# Substitutions in a minibinder against a RelE/ParE family toxin

The target was a type II toxin-antitoxin system toxin of the RelE/ParE family, from Leucothrix pacifica.

Target sequence: MKTESVVSYTVTLSEDAFEDLREVAHYIESFAPEKAEMFVGDIIDHFENVLGQFPHSGKLYLKQIRKLTYKKHTAFYIVDDEYRSVEILHVIDLAKPLEERGIDLG

The starting binder, an 88-residue helical protein: DLALIRALAASAYRRLVRREGLEPGSVEVYRAVLETVRRYARYAGIDSEELPRRIAEEVVREEIEKGYGGEDAERALRALEEAKRRVQ

Modelled complex:
Amino acid sequence: MKTESVVSYTVTLSEDAFEDLREVAHYIESFAPEKAEMFVGDIIDHFENVLGQFPHSGKLYLKQIRKLTYKKHTAFYIVDDEYRSVEILHVIDLAKPLEERGIDLG
Amino acid sequence: DLALIRALAASAYRRLVRREGLEPGSVEVYRAVLETVRRYARYAGIDSEELPRRIAEEVVREEIEKGYGGEDAERALRALEEAKRRVQ
């Protein structure tokens, strides 16, 4: 009776990536508080769906770090094939100017 | 803060149920959703033991009600009540 369906990768956020998304949510709450959950949820769902099923689809950025962009936000992430997991290290808002410093991925 | 945590929990639920095929409201699903909520609650500086359980229950319940109707929803909701009693 069990369905042996596709086993996807588990997508989690680092503490830094959680803070990045927290800032997005707080920004939206400042002018449209009831829309923050929907907007952030849409971004989270997209990254979970794509990276959970296609963890290597993002473009290689540096060493083993890949990136995937959705709605002007880029997730920088790493893949652990042994544990079938993806960890998002940062989510960067492309709409704001970059300071031309490297991303501190710890 | 709660909006982000709820979104992450809902995403985890959908992965487990829709993609991995686990039973809605099962002990395994509730435990995993609760663990997800606890992880991000810690990042948010939340130290309540009861709030993560409430959030996890609410998310699982909402997802069941969105995905199912009638007897399927009732079965899943009863399973959730049992899961709540069994998960620390």

The site was a largely helical face of the toxin with an adjoining strand. Target L13, F18, L21, V40 and I44 formed a hydrophobic patch, bordered by R22, H26 and E37 toward one end and D45, E48 and N49 toward the other. The binder presented its first two helices to this face.

All structures and binding effects here were computed, not measured in a laboratory. Each design was compared with its parent, the best design up to that point.

## Design 1: R18->E

The R18->E variant was predicted to bind less strongly. Position 18, on binder helix 1, made no lasting target contact as either residue, but nearby binder R15 stopped packing against target E48. Reversing a charge near an acidic surface may have acted indirectly, though the contacts did not establish that.

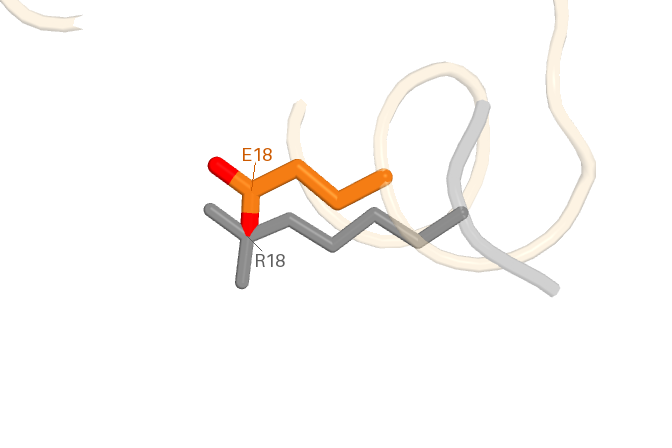
R18->E, with no target residue near enough to draw; close-ups show the old side chain in gray, the new one in orange and target residues in blue. Dashes in these pictures mark polar contacts in a single prediction; the text goes by what most predictions agree on, which may be fewer bonds.

## Design 2: D1->E

With D1->E, the binder's predicted hold on the target was about the same. The N-terminal aspartate had formed a salt bridge with target R22 and a hydrogen bond to H26. The longer glutamate only grazed target R22 and E29, and binder R19 lost its hydrogen bond to target S8. These polar contacts apparently counted for little. The starting design remained the parent.

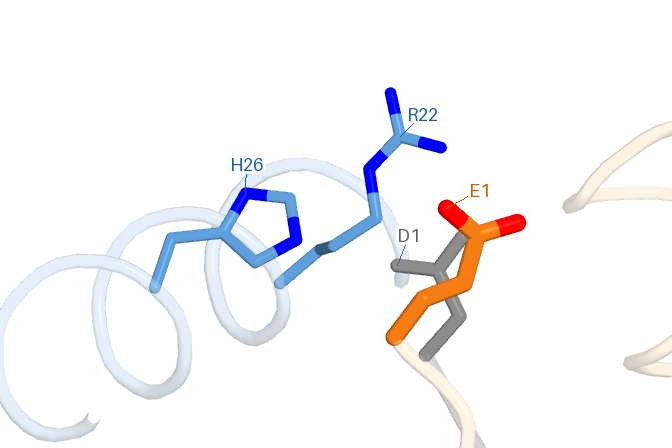
D1->E beside target R22 and H26.

## Design 3: R15->N, R19->Y and A44->W

Together, these changes were predicted to hurt binding badly. In the parent, binder R15 had paired with target E48, binder R19 had hydrogen-bonded to target S8 and N49, and binder A44 had rested on target F18. The variant could not be placed reliably. Removing positive charges while adding a bulky ring near F18 could account for that, but no single substitution could be blamed.

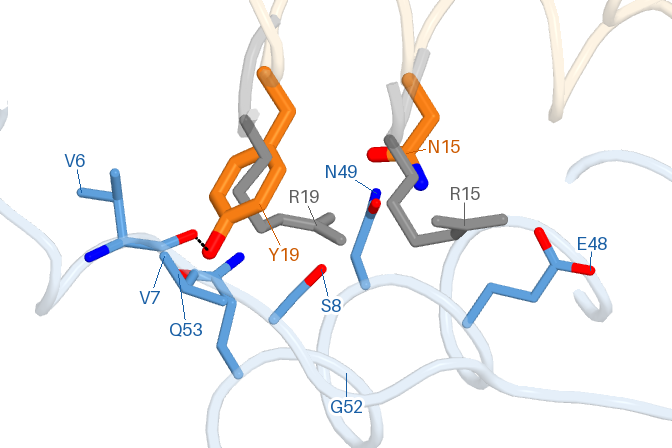
R19->Y and R15->N near target S8, E48, N49 and Q53.

## Design 4: L4->W, L8->F and R39->L

These substitutions severely undermined the modelled interaction. On helix 1, binder L4 had packed against target F18, L21 and R22, and binder L8 against target L13, F18 and I44. Binder R39, on helix 2, had only brushed target T12. No dependable binding mode emerged, perhaps because rigid aromatic rings could not fit where the leucines had.

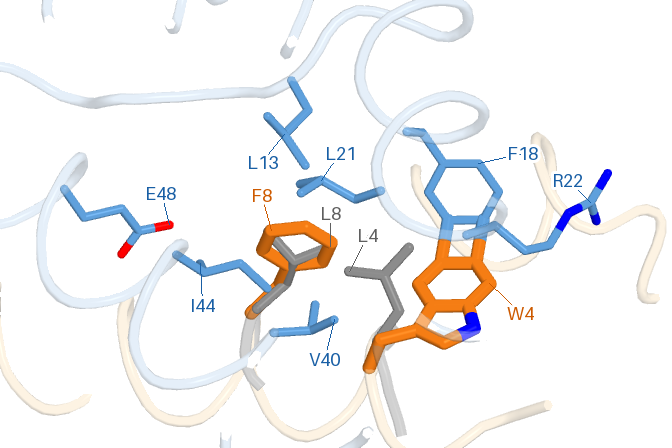
L4->W and L8->F among target L13, F18, L21, R22 and I44.

## Design 5: L8->A

The L8->A variant was expected to bind far less strongly, and its position on the target became uncertain. Alanine suits a helix, but it lacks the reach with which leucine spanned target L13, F18 and I44. Since nothing else changed, the result pointed to binder L8 as a hydrophobic anchor.

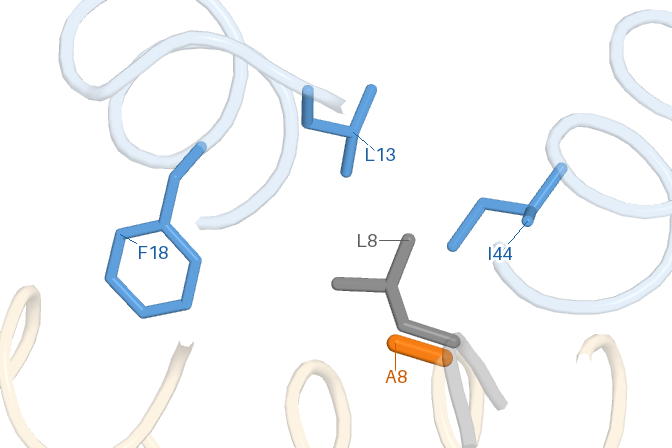
L8->A facing target L13, F18 and I44.

## Design 6: A7->S

In the A7->S variant, the computed hold on the target was much weaker, with no well-defined complex. Binder A7 had made only glancing contact with target G41 and I44. A glycine lets a neighboring helix approach closely, so there may have been little room for a hydroxyl and no partner for it. Serine is also a poorer helix former.

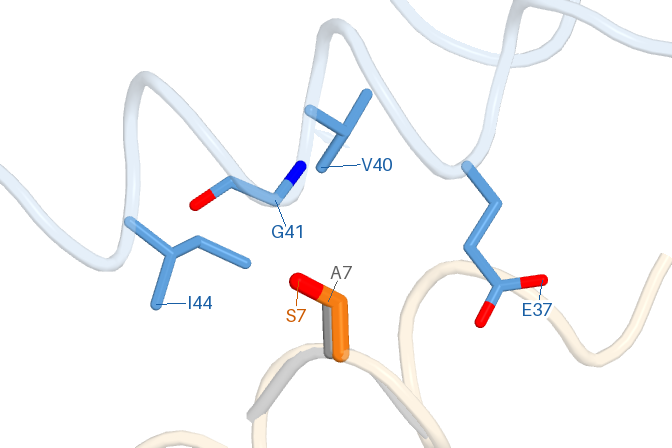
A7->S, laid onto the parent's pose, near target E37, V40, G41 and I44.

## Design 7: A3->V

The A3->V change was predicted to help binding greatly. Near the start of helix 1, alanine had packed against target E37, and valine kept that contact while also reaching target A36. Its branched side chain probably filled spare room at the edge of the hydrophobic patch. This design became the parent.

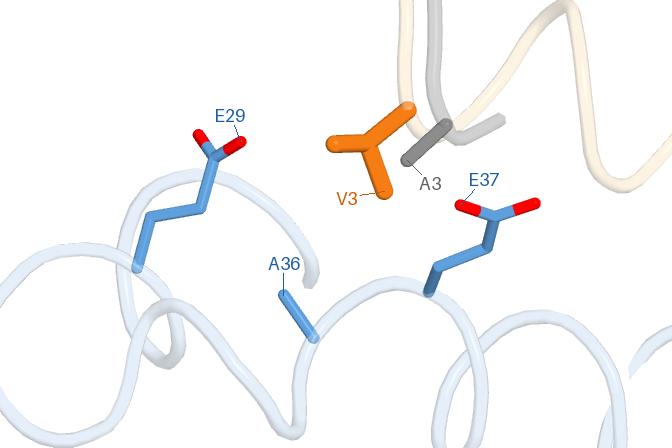
A3->V beside target E29, A36 and E37.

## Design 8: R39->E

With R39->E, the predicted interaction suffered heavily. The arginine's light touch on target T12 disappeared, and glutamate found no regular partner. So small a contact did not explain so large an effect, and the substitution was set aside.

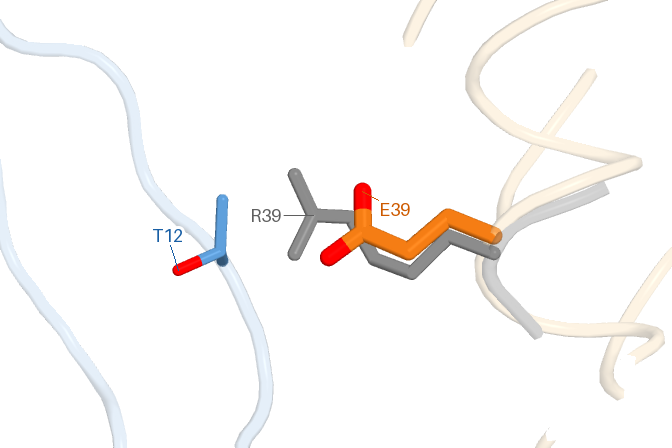
R39->E near target T12.

## Design 9: L16->A, R18->E, R39->E and D72->E

This variant was predicted to bind more strongly. Binder positions 16 and 18 on helix 1, and 72 on helix 4, had no persistent target contact before or after. Position 39 brushed target T12 as either residue, and binder R19 stopped packing on target Q53.

The contacts offered no explanation. R18->E and R39->E had each fared worse alone, so their effects evidently depended on the surrounding sequence, and neither L16->A nor D72->E was tested separately. All four were carried forward in the new parent.

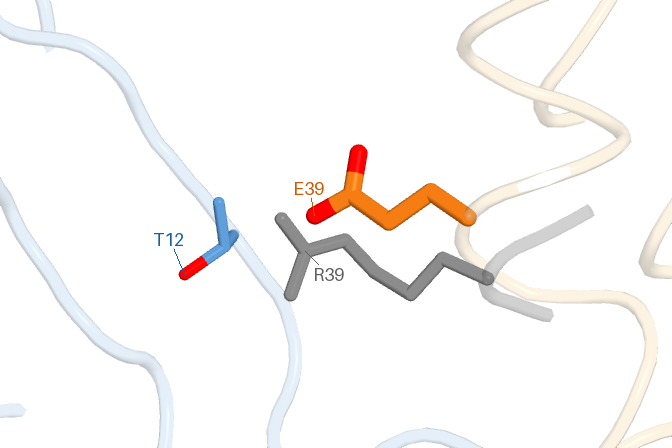
R39->E, one of this design's substitutions, near target T12.

## Design 10: S11->N, R15->K and Y40->R

Here the binder's modelled hold on the target was far weaker. Binder S11 had hydrogen-bonded to target D45 and E48; asparagine kept the bond to D45 and packed on target I44. Binder K15 lay against target E48 without the arginine's salt bridge.

On helix 2, binder Y40 had packed on target L13 and F18 and hydrogen-bonded to the L13 backbone. Arginine retained only the F18 contact, and binder Y43 lost its packing on target S14. Giving up a ring that served both the patch and the strand was plausibly costly, but the effects could not be separated.

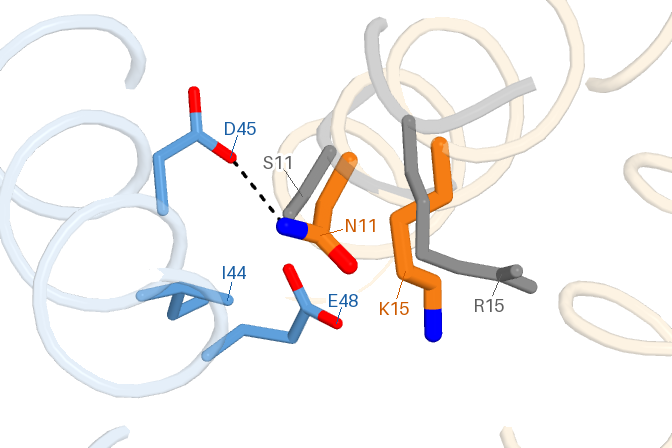
S11->N and R15->K near target I44, D45 and E48.

## Design 11: L4->A, I5->V, A7->Y and R19->H

This combination was predicted to be very damaging to binding, and it yielded no reliable placement. Binder L4 had covered target F18, L21 and R22, and binder R19 had hydrogen-bonded to target N49, while binder I5 had no regular contact in this parent. Shrinking L4 probably left a gap, and tyrosine at binder position 7 may have crowded the target helix around G41.

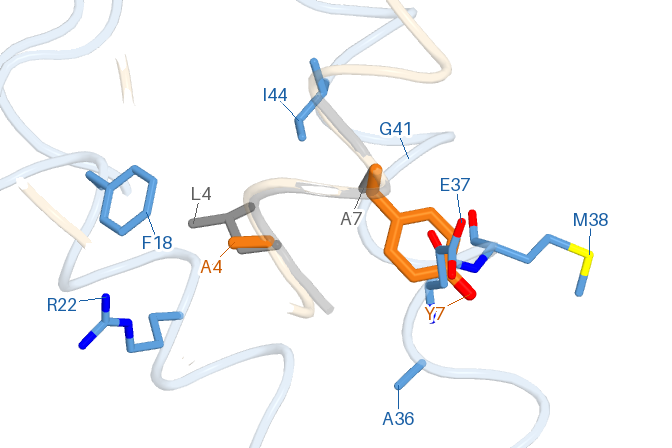
A7->Y and L4->A, laid onto the parent's pose, near target F18, R22, E37, G41 and I44.

## Design 12: Y13->F, R15->K and A44->M

These substitutions reinforced the computed interaction. Binder position 13 stayed out of steady contact. This time binder K15 preserved both the packing and the salt bridge with target E48, showing that lysine could fill the arginine's role. Binder M44 packed on target F18 as alanine had, perhaps covering the ring better with its longer, flexible chain.

Binder Y43 also gained a hydrogen bond to the target L13 backbone, while binder S11 lost its bond to target E48. No one substitution could take the credit, and all three passed into the new parent.

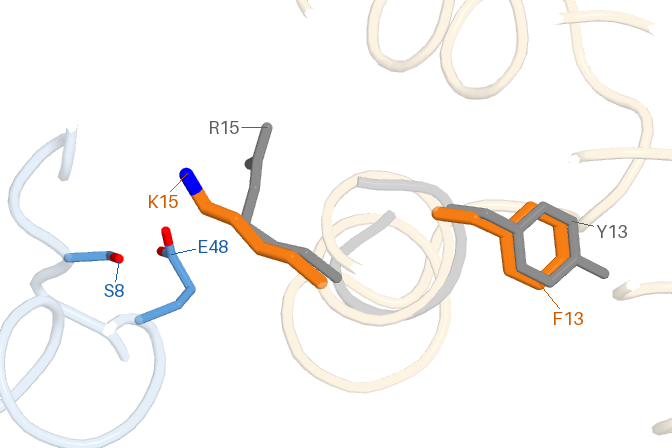
R15->K and Y13->F, with target S8 and E48.

## Design 13: D1->Q

The D1->Q variant was expected to bind about as strongly as its parent. By now binder D1 sat near the like charge of target E29. Glutamine removed that pairing but only skimmed target R22, H26 and E29. As with glutamate earlier, the terminus seemed tolerant, and D1 stayed.

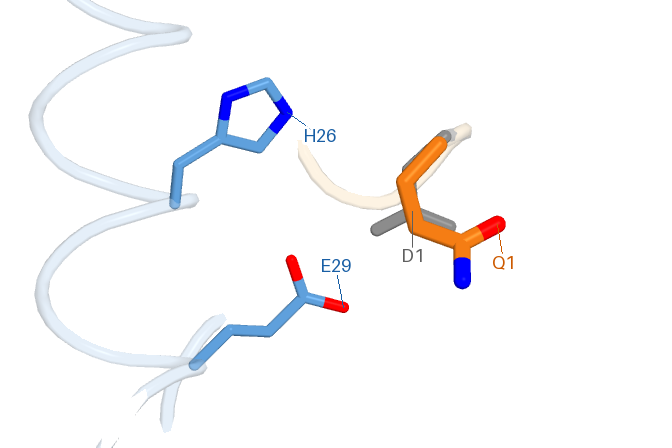
D1->Q near target H26 and E29.

## Design 14: V3->A, L4->F, K15->R and T36->A

In this variant, the predicted grip on the target was much weaker. Binder V3 had packed on target A25, E29, A36 and E37; alanine lost A25, though it gained a backbone hydrogen bond to E29. Binder F4 kept the leucine's contacts and added target V40. Binder R15 retained the salt bridge to target E48 without the packing, and binder position 36 remained out of contact.

Elsewhere, binder D1 paired with target R22 and binder A7 packed on target E37, but binder I5 lost target F18 and binder L8 lost target L13. The larger ring may have shifted helix 1 on the patch, although giving up V3 was another likely cost.

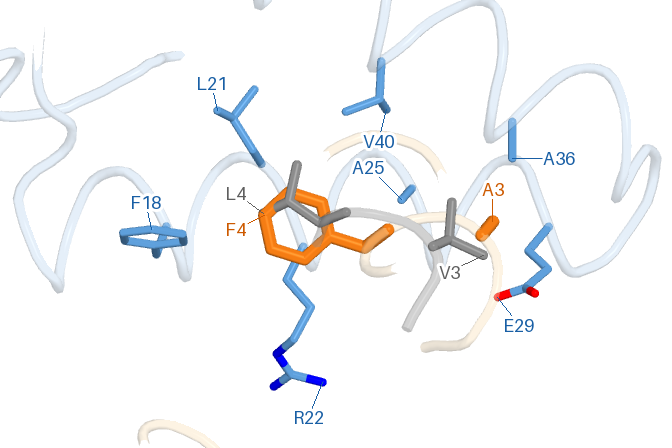
L4->F and V3->A among target F18, L21, R22, A25, A36 and V40.

## Design 15: K15->Y

The K15->Y change was predicted to hurt binding severely. Tyrosine still packed on target E48 and added a hydrogen bond to target S8, but it could not form lysine's salt bridge. Binder R19 lost its own salt bridge to E48 too. Binder S11 regained its bond to E48 and R19 its packing on target Q53, yet these neutral contacts apparently could not replace charge pairing.

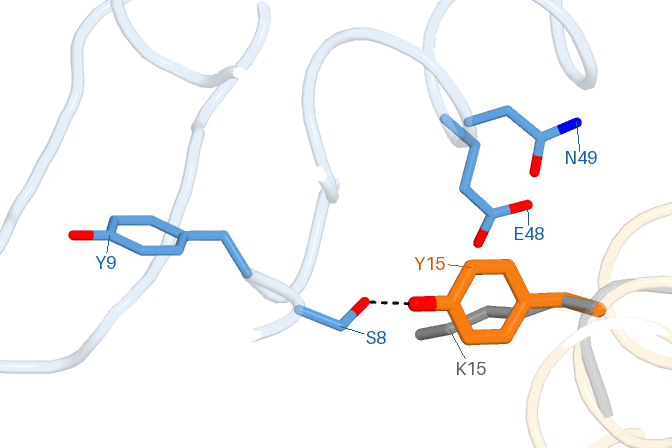
K15->Y near target S8, Y9, E48 and N49.

## Design 16: V3->A, A7->L and R14->L

With these substitutions, the modelled interaction was badly undermined, leaving no trustworthy arrangement of the chains. They shortened binder V3, enlarged binder A7 opposite target G41, and removed the charge with which binder R14 had paired with target D45. Any of the three could have contributed.

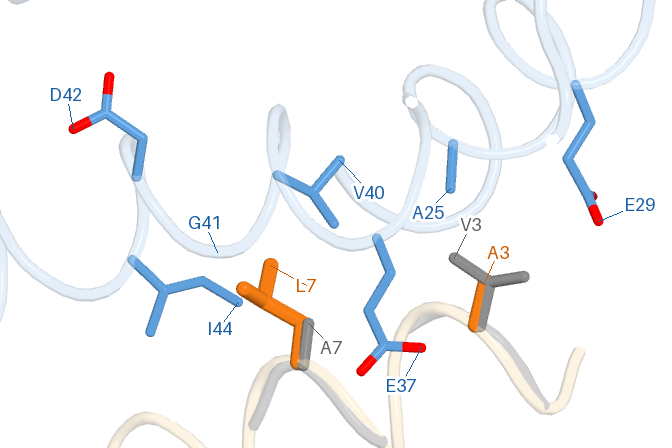
V3->A and A7->L, laid onto the parent's pose, near target A25, E29, E37, G41 and I44.

## The best design and what the target wants

Design 12 was the best overall, with a confidently modelled interface and far better predicted binding than the start. It carried A3->V, Y13->F, R15->K, L16->A, R18->E, R39->E, A44->M and D72->E.

Final sequence: DLVLIRALAASAFRKAVEREGLEPGSVEVYRAVLETVREYARYMGIDSEELPRRIAEEVVREEIEKGYGGEEAERALRALEEAKRRVQ

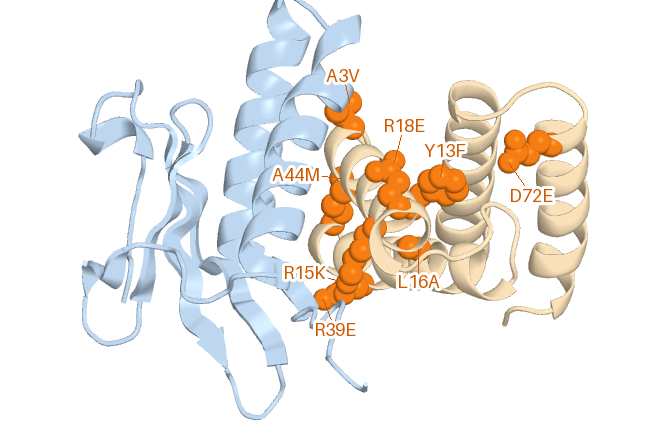
The final complex, with the target in pale blue, the binder in pale orange and side chains that differ from the start as orange spheres.

The predictions favored aliphatic side chains on binder helix 1 against the hydrophobic patch: valine at 3 and leucines at 4 and 8, with I5 alongside. From helix 2, binder Y40, Y43 and M44 packed on target F18, and the tyrosines also hydrogen-bonded to the target backbone. Along the acidic border they favored lysine or arginine at binder position 15 for target E48, supported by binder R19, with binder S11 and R14 meeting target D45 and binder R6 meeting target E37. Position 1 tolerated the polar residues tried.

The predictions argued against shrinking binder L8, removing the positive charge at 15, or replacing A7, where even serine was costly. Aromatic rings at 4 or 8 and the loss of Y40 also looked unfavorable, though these were tested only in combination.